Mutational analysis of a nanobody against an SRPBCC family protein

The target is an SRPBCC family protein from Actinomycetota.

Target sequence: MGRVHVRAHGAVPPERFVAALTDFGAGREEIWGNSDPRHLAVHDRGETWAEVTEGSAAGGVWQRLRYDWSVPDEVTLEVLDSNAFGAGSRWTYRVESDGAGGCHVDLTIERVPTTTRGRVLDTLLGLGGGAWFARDLRRSLRRLESASRTPA

Starting nanobody, numbered sequentially like the target: QVQLVETGGGSVQAGDSLTLSCAASERTKGINAMGWYRQVPGKEREPVAALAVNGGDTNYADSVEGRFTISRDNAKNTMYLRMSSLKPEDTAVYYCAAVAGIYRANFFIYWGQGTQVTVSS

Modelled complex:
């Protein structure tokens, strides 16, 4: 079981981050860089939860996820099914105000690999203390900052 | 698409040093982590060393820590594994691996074809 914890700062309020992460509509891929609209399916949703499958082109990873944002300033993604990871695998975003209109995002990633693909990914993605997850998160925050600006 | 080519394998004596190279055939844009795995016949591939492409953070298997060094030349798109104080139990086929794609569900693993390292007593 692999576990990674990373932290990043963004110049957007916590509620904007949560709204963007839980928006499965057109344009999601402009914020969340490797979201592929051809491999995103929303199966069901409520006001503070959604069940989706996210994946990649042939040969990549896919995961069926339960998103839950019923707890303020928190989003959890629980893996229900995947070609890489099994039960107990989850992504937890905790978002808190920085006191100046921005946010600090804590991301914890727990992976329970159930296939050879999953075991290799768990090893490589966990190395370096999760630095590439942090860089990816920072890139998404910068994209969200840009999308949130309005002309004067 | 990324292609990875390993070079530098060979036969050496216990205590010798050897350096493996892994060259990417195309731009490595989108590669986030790279590493070395090794495989002994009859066993699964096991991790040896890994490197985050940006930031330079590294990690090693316990069995090689202190003896092996992973590094990367960003200008040449080449990753290296310098192996010193080699032991017969380091004998294996060594594979370069790279993870590209990103975020929650969109990961790809690219593998090299492998290079043999043989360490004699």
């Amino acid at each position: 079981m692999g576990r990674v914890h990373v932290r990043a700062h963004g110049a957007v309020p916590p509620e904007r981050f949560v709204a963007a992460l839980t928006d499965f509509g057109a344009g999601r891929e402009e914020i969340w860089g490797n979201s592929d609209p051809r491999h995103l399916a929303v199966h069901d949703r409520g006001e503070t939860w959604a069940e989706v499958t996210e994946g990649s082109a042939a040969g990549g990873v896919w995961q069926r996820l339960r998103y839950d944002w019923s707890v303020p300033d928190e989003v959890t993604l629980e893996v229900l099914d995947s070609n890489a990871f099994g039960a107990g695998s989850r992504w937890t975003y905790r978002v808190e105000s920085d006191g100046a209109g921005g946010c600090h995002v804590d991301l914890t990633i727990e992976r329970v690999p159930t296939t050879t693909r999953g075991r290799v990914l768990d090893t490589l993605l966990g190395l370096g203390g999760g630095a590439w997850f942090a860089r990816d998160l920072r890139r998404s925050l910068r994209r969200l900052e840009s999308a949130s600006r309005t002309p004067a | 698409q990324v292609q990875l080519v390993e070079t530098g394998g060979g036969s050496v004596q216990a205590g010798d040093s050897l350096t493996l190279s892994c060259a990417a055939s195309e731009r490595t844009k989108g590669i986030n982590a790279m590493g070395w795995y090794r495989q002994v016949p009859g066993k699964e591939r096991e991790p040896v060393a890994a490197l985050a492409v940006n930031g330079g953070d590294t990690n090693y298997a316990d069995s090689v820590e202190g003896r092996f060094t992973i590094s990367r030349d960003n200008a040449k798109n080449t990753m290296y594994l310098r192996m010193s104080s080699l032991k017969p139990e380091d004998t294996a086929v060594y594979y370069c691996a790279a993870v590209a794609g990103i975020y929650r569900a969109n990961f790809f693993i690219y593998w090299g074809q492998g290079t043999q390292v043989t360490v004699s007593s």

Every structure and binding effect here is a computed estimate, presumably reasonable but never measured.

The first mutant combines A52->E in CDR2 with Y103->V in CDR3, and predicted affinity decreases. In the baseline, the starting nanobody, A52 has no consistent contact, while Y103 rests against target W32 and N34. The mutant cannot be placed reliably, so the added charge and the lost ring cannot be assessed separately.

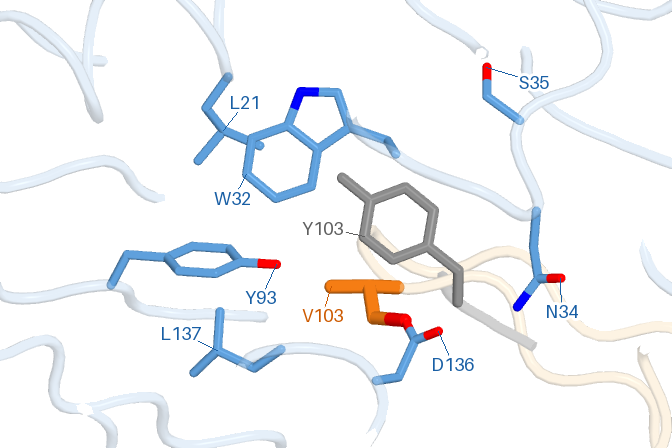
Y103->V near target W32 and N34, with the old side chain gray, the new one orange and target residues blue. Only one of the repeated predictions is pictured each time, with dashes for its possible hydrogen bonds; the text follows the consensus of the predictions, so the two can differ.

With I109->V in CDR3, predicted binding is unchanged. The shorter side chain loses target R117 but keeps the hydrophobic helix residues V120 and L121, which apparently suffices. Nanobody N106 also loses a hydrogen bond to the target N34 backbone. The baseline keeps isoleucine.

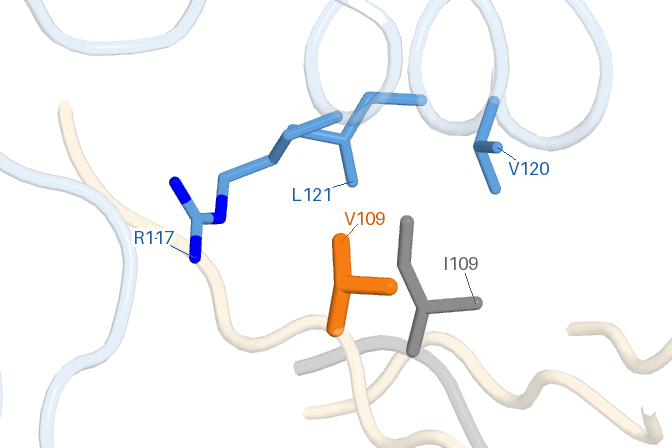
I109->V beside target R117, V120 and L121.

The neighboring mutation F108->L leaves computed binding about level. Phenylalanine lies against target S56 and G60, whereas leucine only grazes these and A57. The ring seems to contribute little against such small residues, though it stays in the baseline.

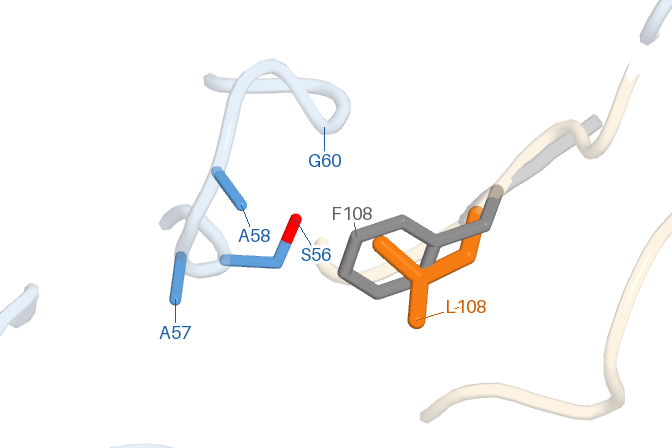
F108->L near target S56, A57 and G60.

When V99->S and I102->V are made together in CDR3, computed binding goes down. V99 normally meets target L121 and L124, and I102 meets N34 and W132. Both mutations remove nonpolar surface, a plausible cost, but the mutant's placement is too uncertain to single out either.

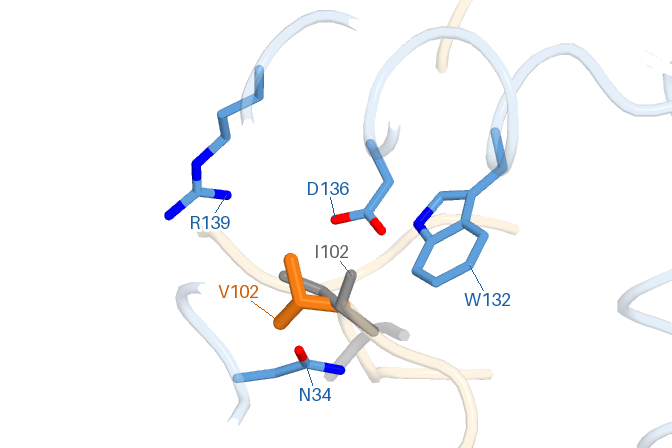
I102->V near target N34 and W132.

D57->K in CDR2 increases predicted affinity and becomes the baseline. Aspartate sits against target G128, while lysine lies against L127. Elsewhere, nanobody A33 gains target W132 and I102 gains L125, although R104 loses L77. Lysine forms no salt bridge, so the benefit may come from removing a carboxylate beside a nonpolar surface, or from the shifted fit.

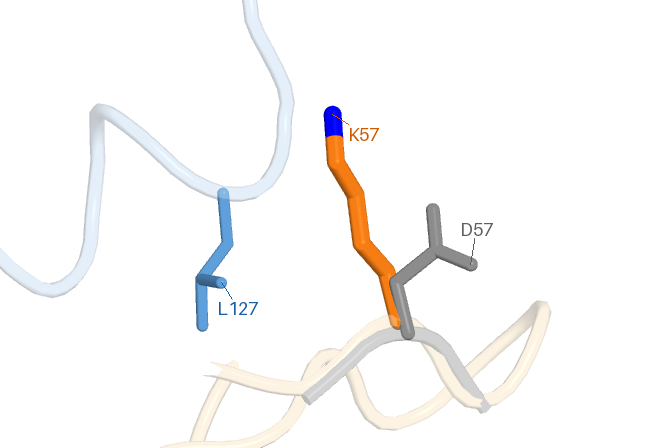
D57->K beside target L127, with the old binder laid onto the new pose.

Predicted binding holds steady with Y103->Q. Tyrosine contacts target G33, N34 and D136. Glutamine stays against N34 and hydrogen-bonds to the backbone of G33 and N34, so polar bonds to this loop may replace what the ring provides. The baseline retains tyrosine.

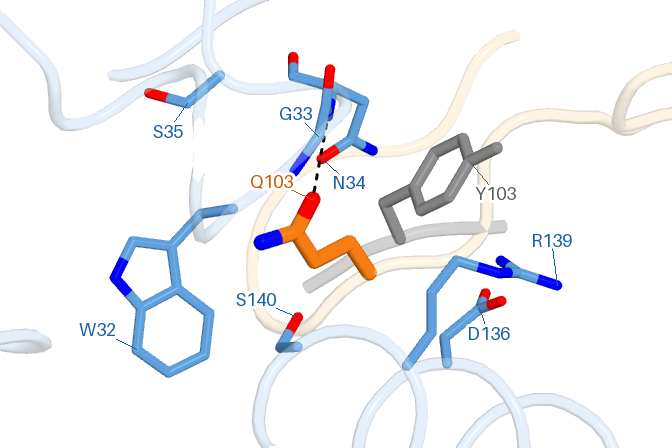
Y103->Q near target G33, N34 and D136.

R104->M in CDR3 also leaves predicted affinity about the same. Arginine forms a salt bridge with target E54, hydrogen-bonds to Y67 and, through backbone, to D136, and touches L21 and W91. Methionine makes only glancing contacts, and nanobody F107 loses target W91. Relief of repulsion from nearby target R28 might offset these losses, but the contacts do not settle it. Arginine stays.

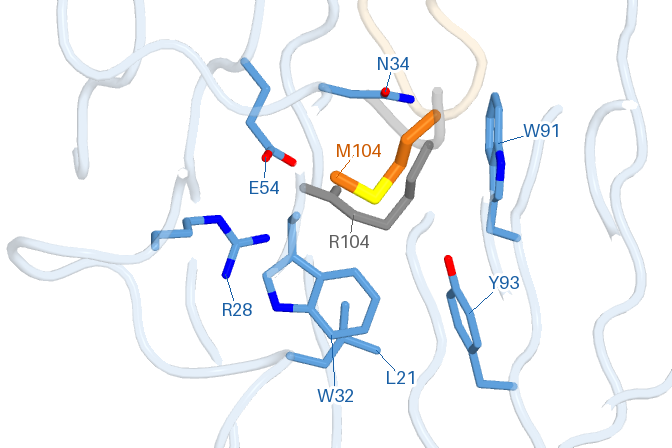
R104->M among target L21, R28, E54 and W91.

For K57->V, computed binding is essentially unchanged, although valine only brushes target L127. This suggests that the earlier gain owes more to losing aspartate than to adding a positive charge. Lysine remains in the baseline.

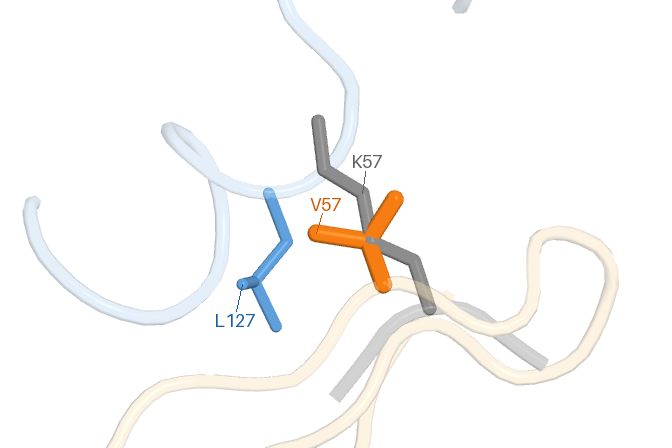
K57->V beside target L127.

N106->I in CDR3 has no clear effect on predicted binding and is not kept. Asparagine hydrogen-bonds to the backbone of target N34 and G55, while isoleucine makes van der Waals contact with the same residues. Bonds to exposed backbone compete with water, which may explain why they are replaceable.

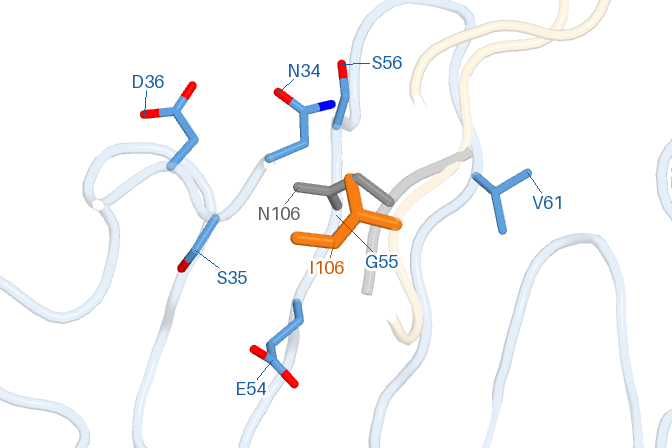
N106->I between target N34 and G55.

With A105->T in CDR3, predicted binding is improved, and this mutant becomes the baseline. Alanine scarcely reaches target V61 and Q63. Threonine hydrogen-bonds to E54, makes a backbone hydrogen bond with Q63 and rests against W91. Its hydroxyl and methyl groups appear well matched to these strands, where an acid lies near an aromatic ring.

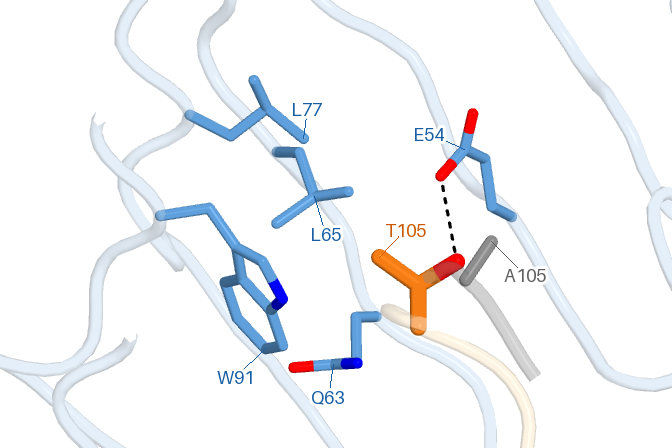
A105->T among target E54, Q63 and W91.

Pairing M34->H in CDR1 with K57->W sharply reduces predicted affinity. In the baseline, M34 lightly touches target L124 and K57 lies against L127. The mutant has no dependable binding geometry. Position 34 usually points into the nanobody core, where histidine could be disruptive, and tryptophan may be too bulky at 57, but neither cause is isolated.

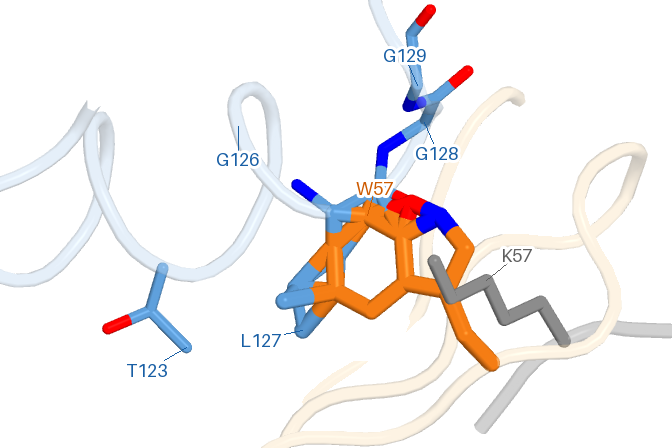
K57->W near target T123, L127 and G128.

Computed binding goes down with I109->E. Glutamate gains a salt bridge to target R117 and keeps L121, but loses V120, and nanobody F107 loses its own contact with L121. Since valine is tolerated here, the likely problem is a charge beside the hydrophobic helix face, which the ion pair does not repay.

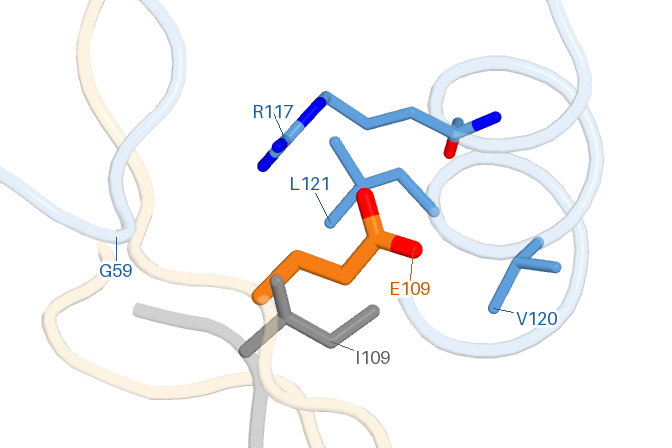
I109->E beside target R117, V120 and L121.

The double mutant F107->Y and I109->L shows a large increase in predicted affinity and becomes the baseline. Tyrosine keeps phenylalanine's contacts with target L121, L125 and F133, but not V61. Leucine trades V120 and L121 for R117 and forms a backbone-to-backbone hydrogen bond with target G59. Moving the side-chain branch away from the main chain may let the loop seat better, although this mutant alone cannot divide the credit.

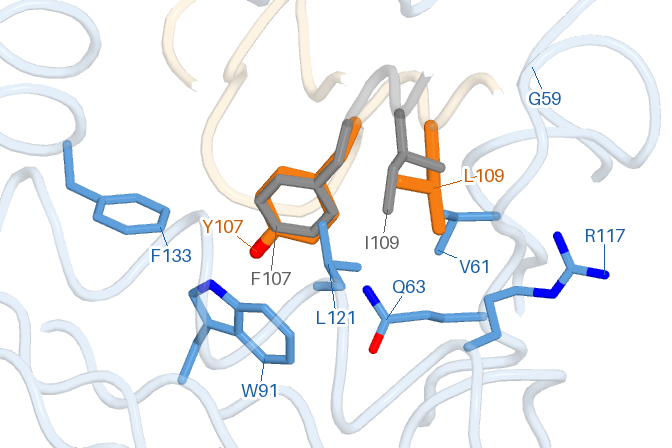
F107->Y and I109->L near target G59, R117, L121 and F133.

With A33->L in CDR1 and A50->N in CDR2, predicted binding is greatly reduced. A33 fits against target L124 and W132, whereas leucine touches L124, L125 and L127 and loses W132. Asparagine presses a polar amide against L124, which A50 only skims. Nanobody A52 gains target L127 and Y107 gains V61, yet these do not compensate. Crowding or poor solvation could be responsible, from either mutation.

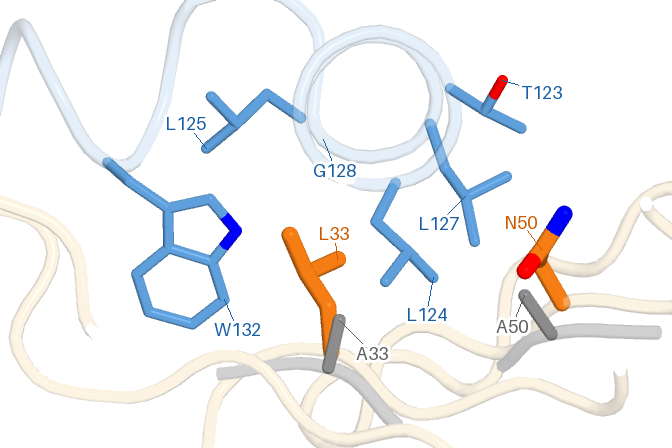
A33->L and A50->N near target L124, L125, L127 and W132.

The reversion Y107->F leaves computed binding much as it is. Phenylalanine keeps target L125 and F133 and exchanges L121 for V61 and F85. The hydroxyl therefore seems dispensable, which points to L109 as the main source of the earlier large gain. The baseline keeps tyrosine.

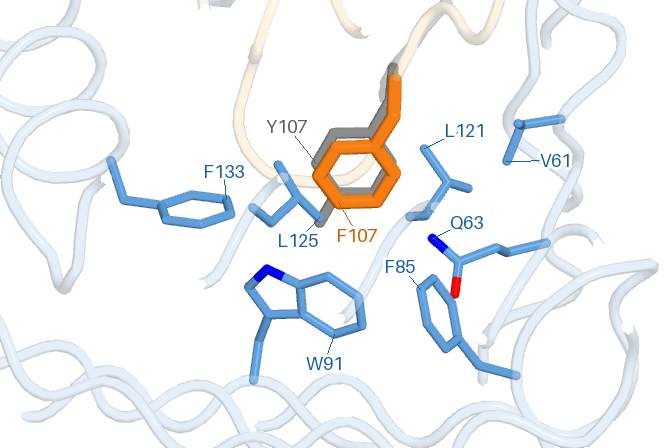
Y107->F among target V61, F85, L121, L125 and F133.

Predicted affinity decreases with R104->L. In this baseline, arginine pairs with target E54, hydrogen-bonds to Y67 and Y93, makes backbone hydrogen bonds with W91 and D136, and touches W32. Leucine contacts just L21 and Y93. Nanobody Y103 trades target R139 for W32, and Y107 gains F85. The lost polar network probably matters, but methionine is tolerated in an earlier baseline, so side-chain reach or the changed surroundings may also count.

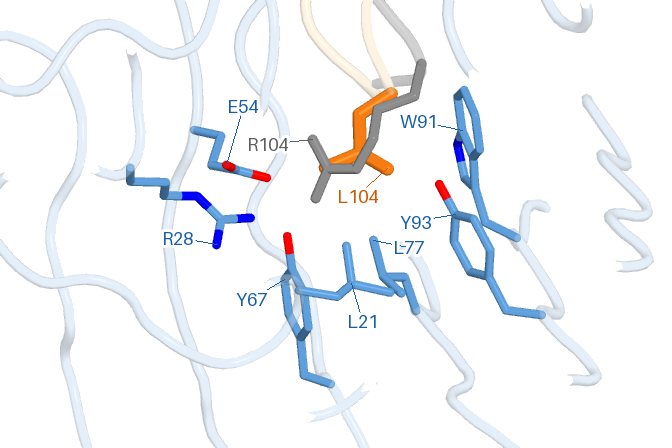
R104->L among target L21, E54, Y67 and Y93.

F108->I makes little difference to predicted binding and is not adopted. The ring's contacts with target N34, H39 and G59 give way to one with A58, while nanobody Y107 gains target F85. As with leucine, an aliphatic residue appears sufficient.

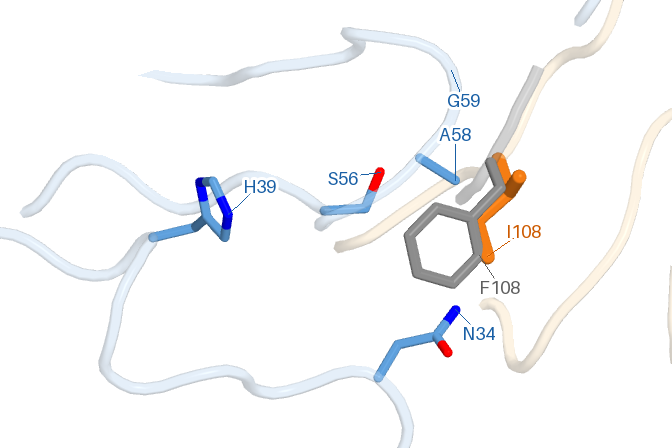
F108->I near target N34, H39, A58 and G59.

When N54->D in CDR2 accompanies R104->I, computed binding goes down. N54 has no persistent contact in this baseline, and aspartate only grazes target W132. Isoleucine keeps the backbone bonds with target W91 and D136 and touches the target's L107 and L137, but loses E54, Y67 and Y93. Nanobody Y103 again loses target R139, and Y107 gains F85. The result resembles that for leucine, though the aspartate may contribute.

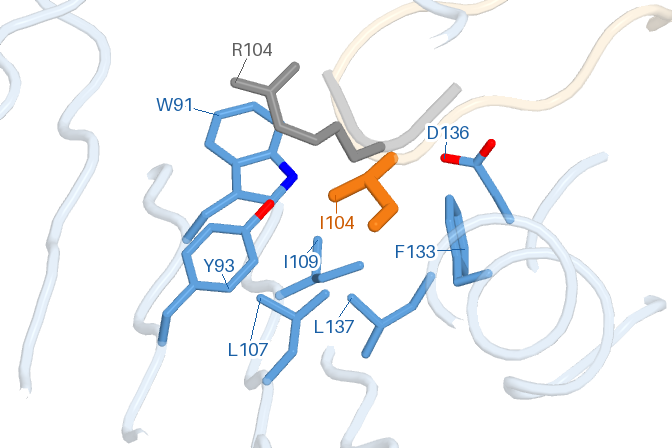
R104->I among target W91, Y93, L107, D136 and L137.

The best design carries D57->K, A105->T, F107->Y and I109->L. Its interface is confidently modelled, and its predicted affinity is far higher than at the start.

Final sequence: QVQLVETGGGSVQAGDSLTLSCAASERTKGINAMGWYRQVPGKEREPVAALAVNGGKTNYADSVEGRFTISRDNAKNTMYLRMSSLKPEDTAVYYCAAVAGIYRTNYFLYWGQGTQVTVSS

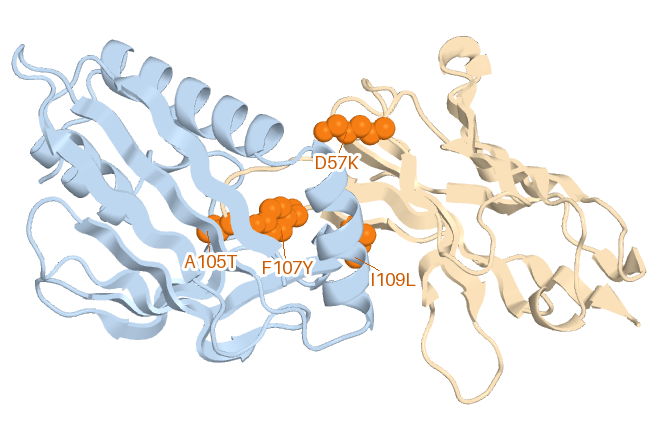
The final complex, with the target pale blue, the nanobody pale orange and the side chains that differ from the start as orange spheres.

Against this target, the predictions favor an interface carried mainly by CDR3. Nanobody V99, I102 and an aromatic residue at 107, either tyrosine or phenylalanine, cover the hydrophobic surface formed by target L121, L124, L125, W132 and F133. Framework Y37 and W111 add contact with target V120, and framework E44 pairs with target R119. Toward the target's strands, the preferred residues are a long side chain at 104, with arginine reaching target E54, Y67 and Y93, and threonine at 105. Leucine is favored at 109, where the backbone bonds to target G59, and lysine or valine is preferred to aspartate at 57. Positions 103, 106 and 108 accept glutamine, isoleucine and a branched aliphatic residue, respectively.

The predictions disfavor glutamate at 109, even with its salt bridge, and shorter, branched side chains at 104. They also argue against enlarging 33 and 50, trimming 99 and 102, combining E52 with V103, or combining H34 with W57, although each of these warnings applies only to the pair.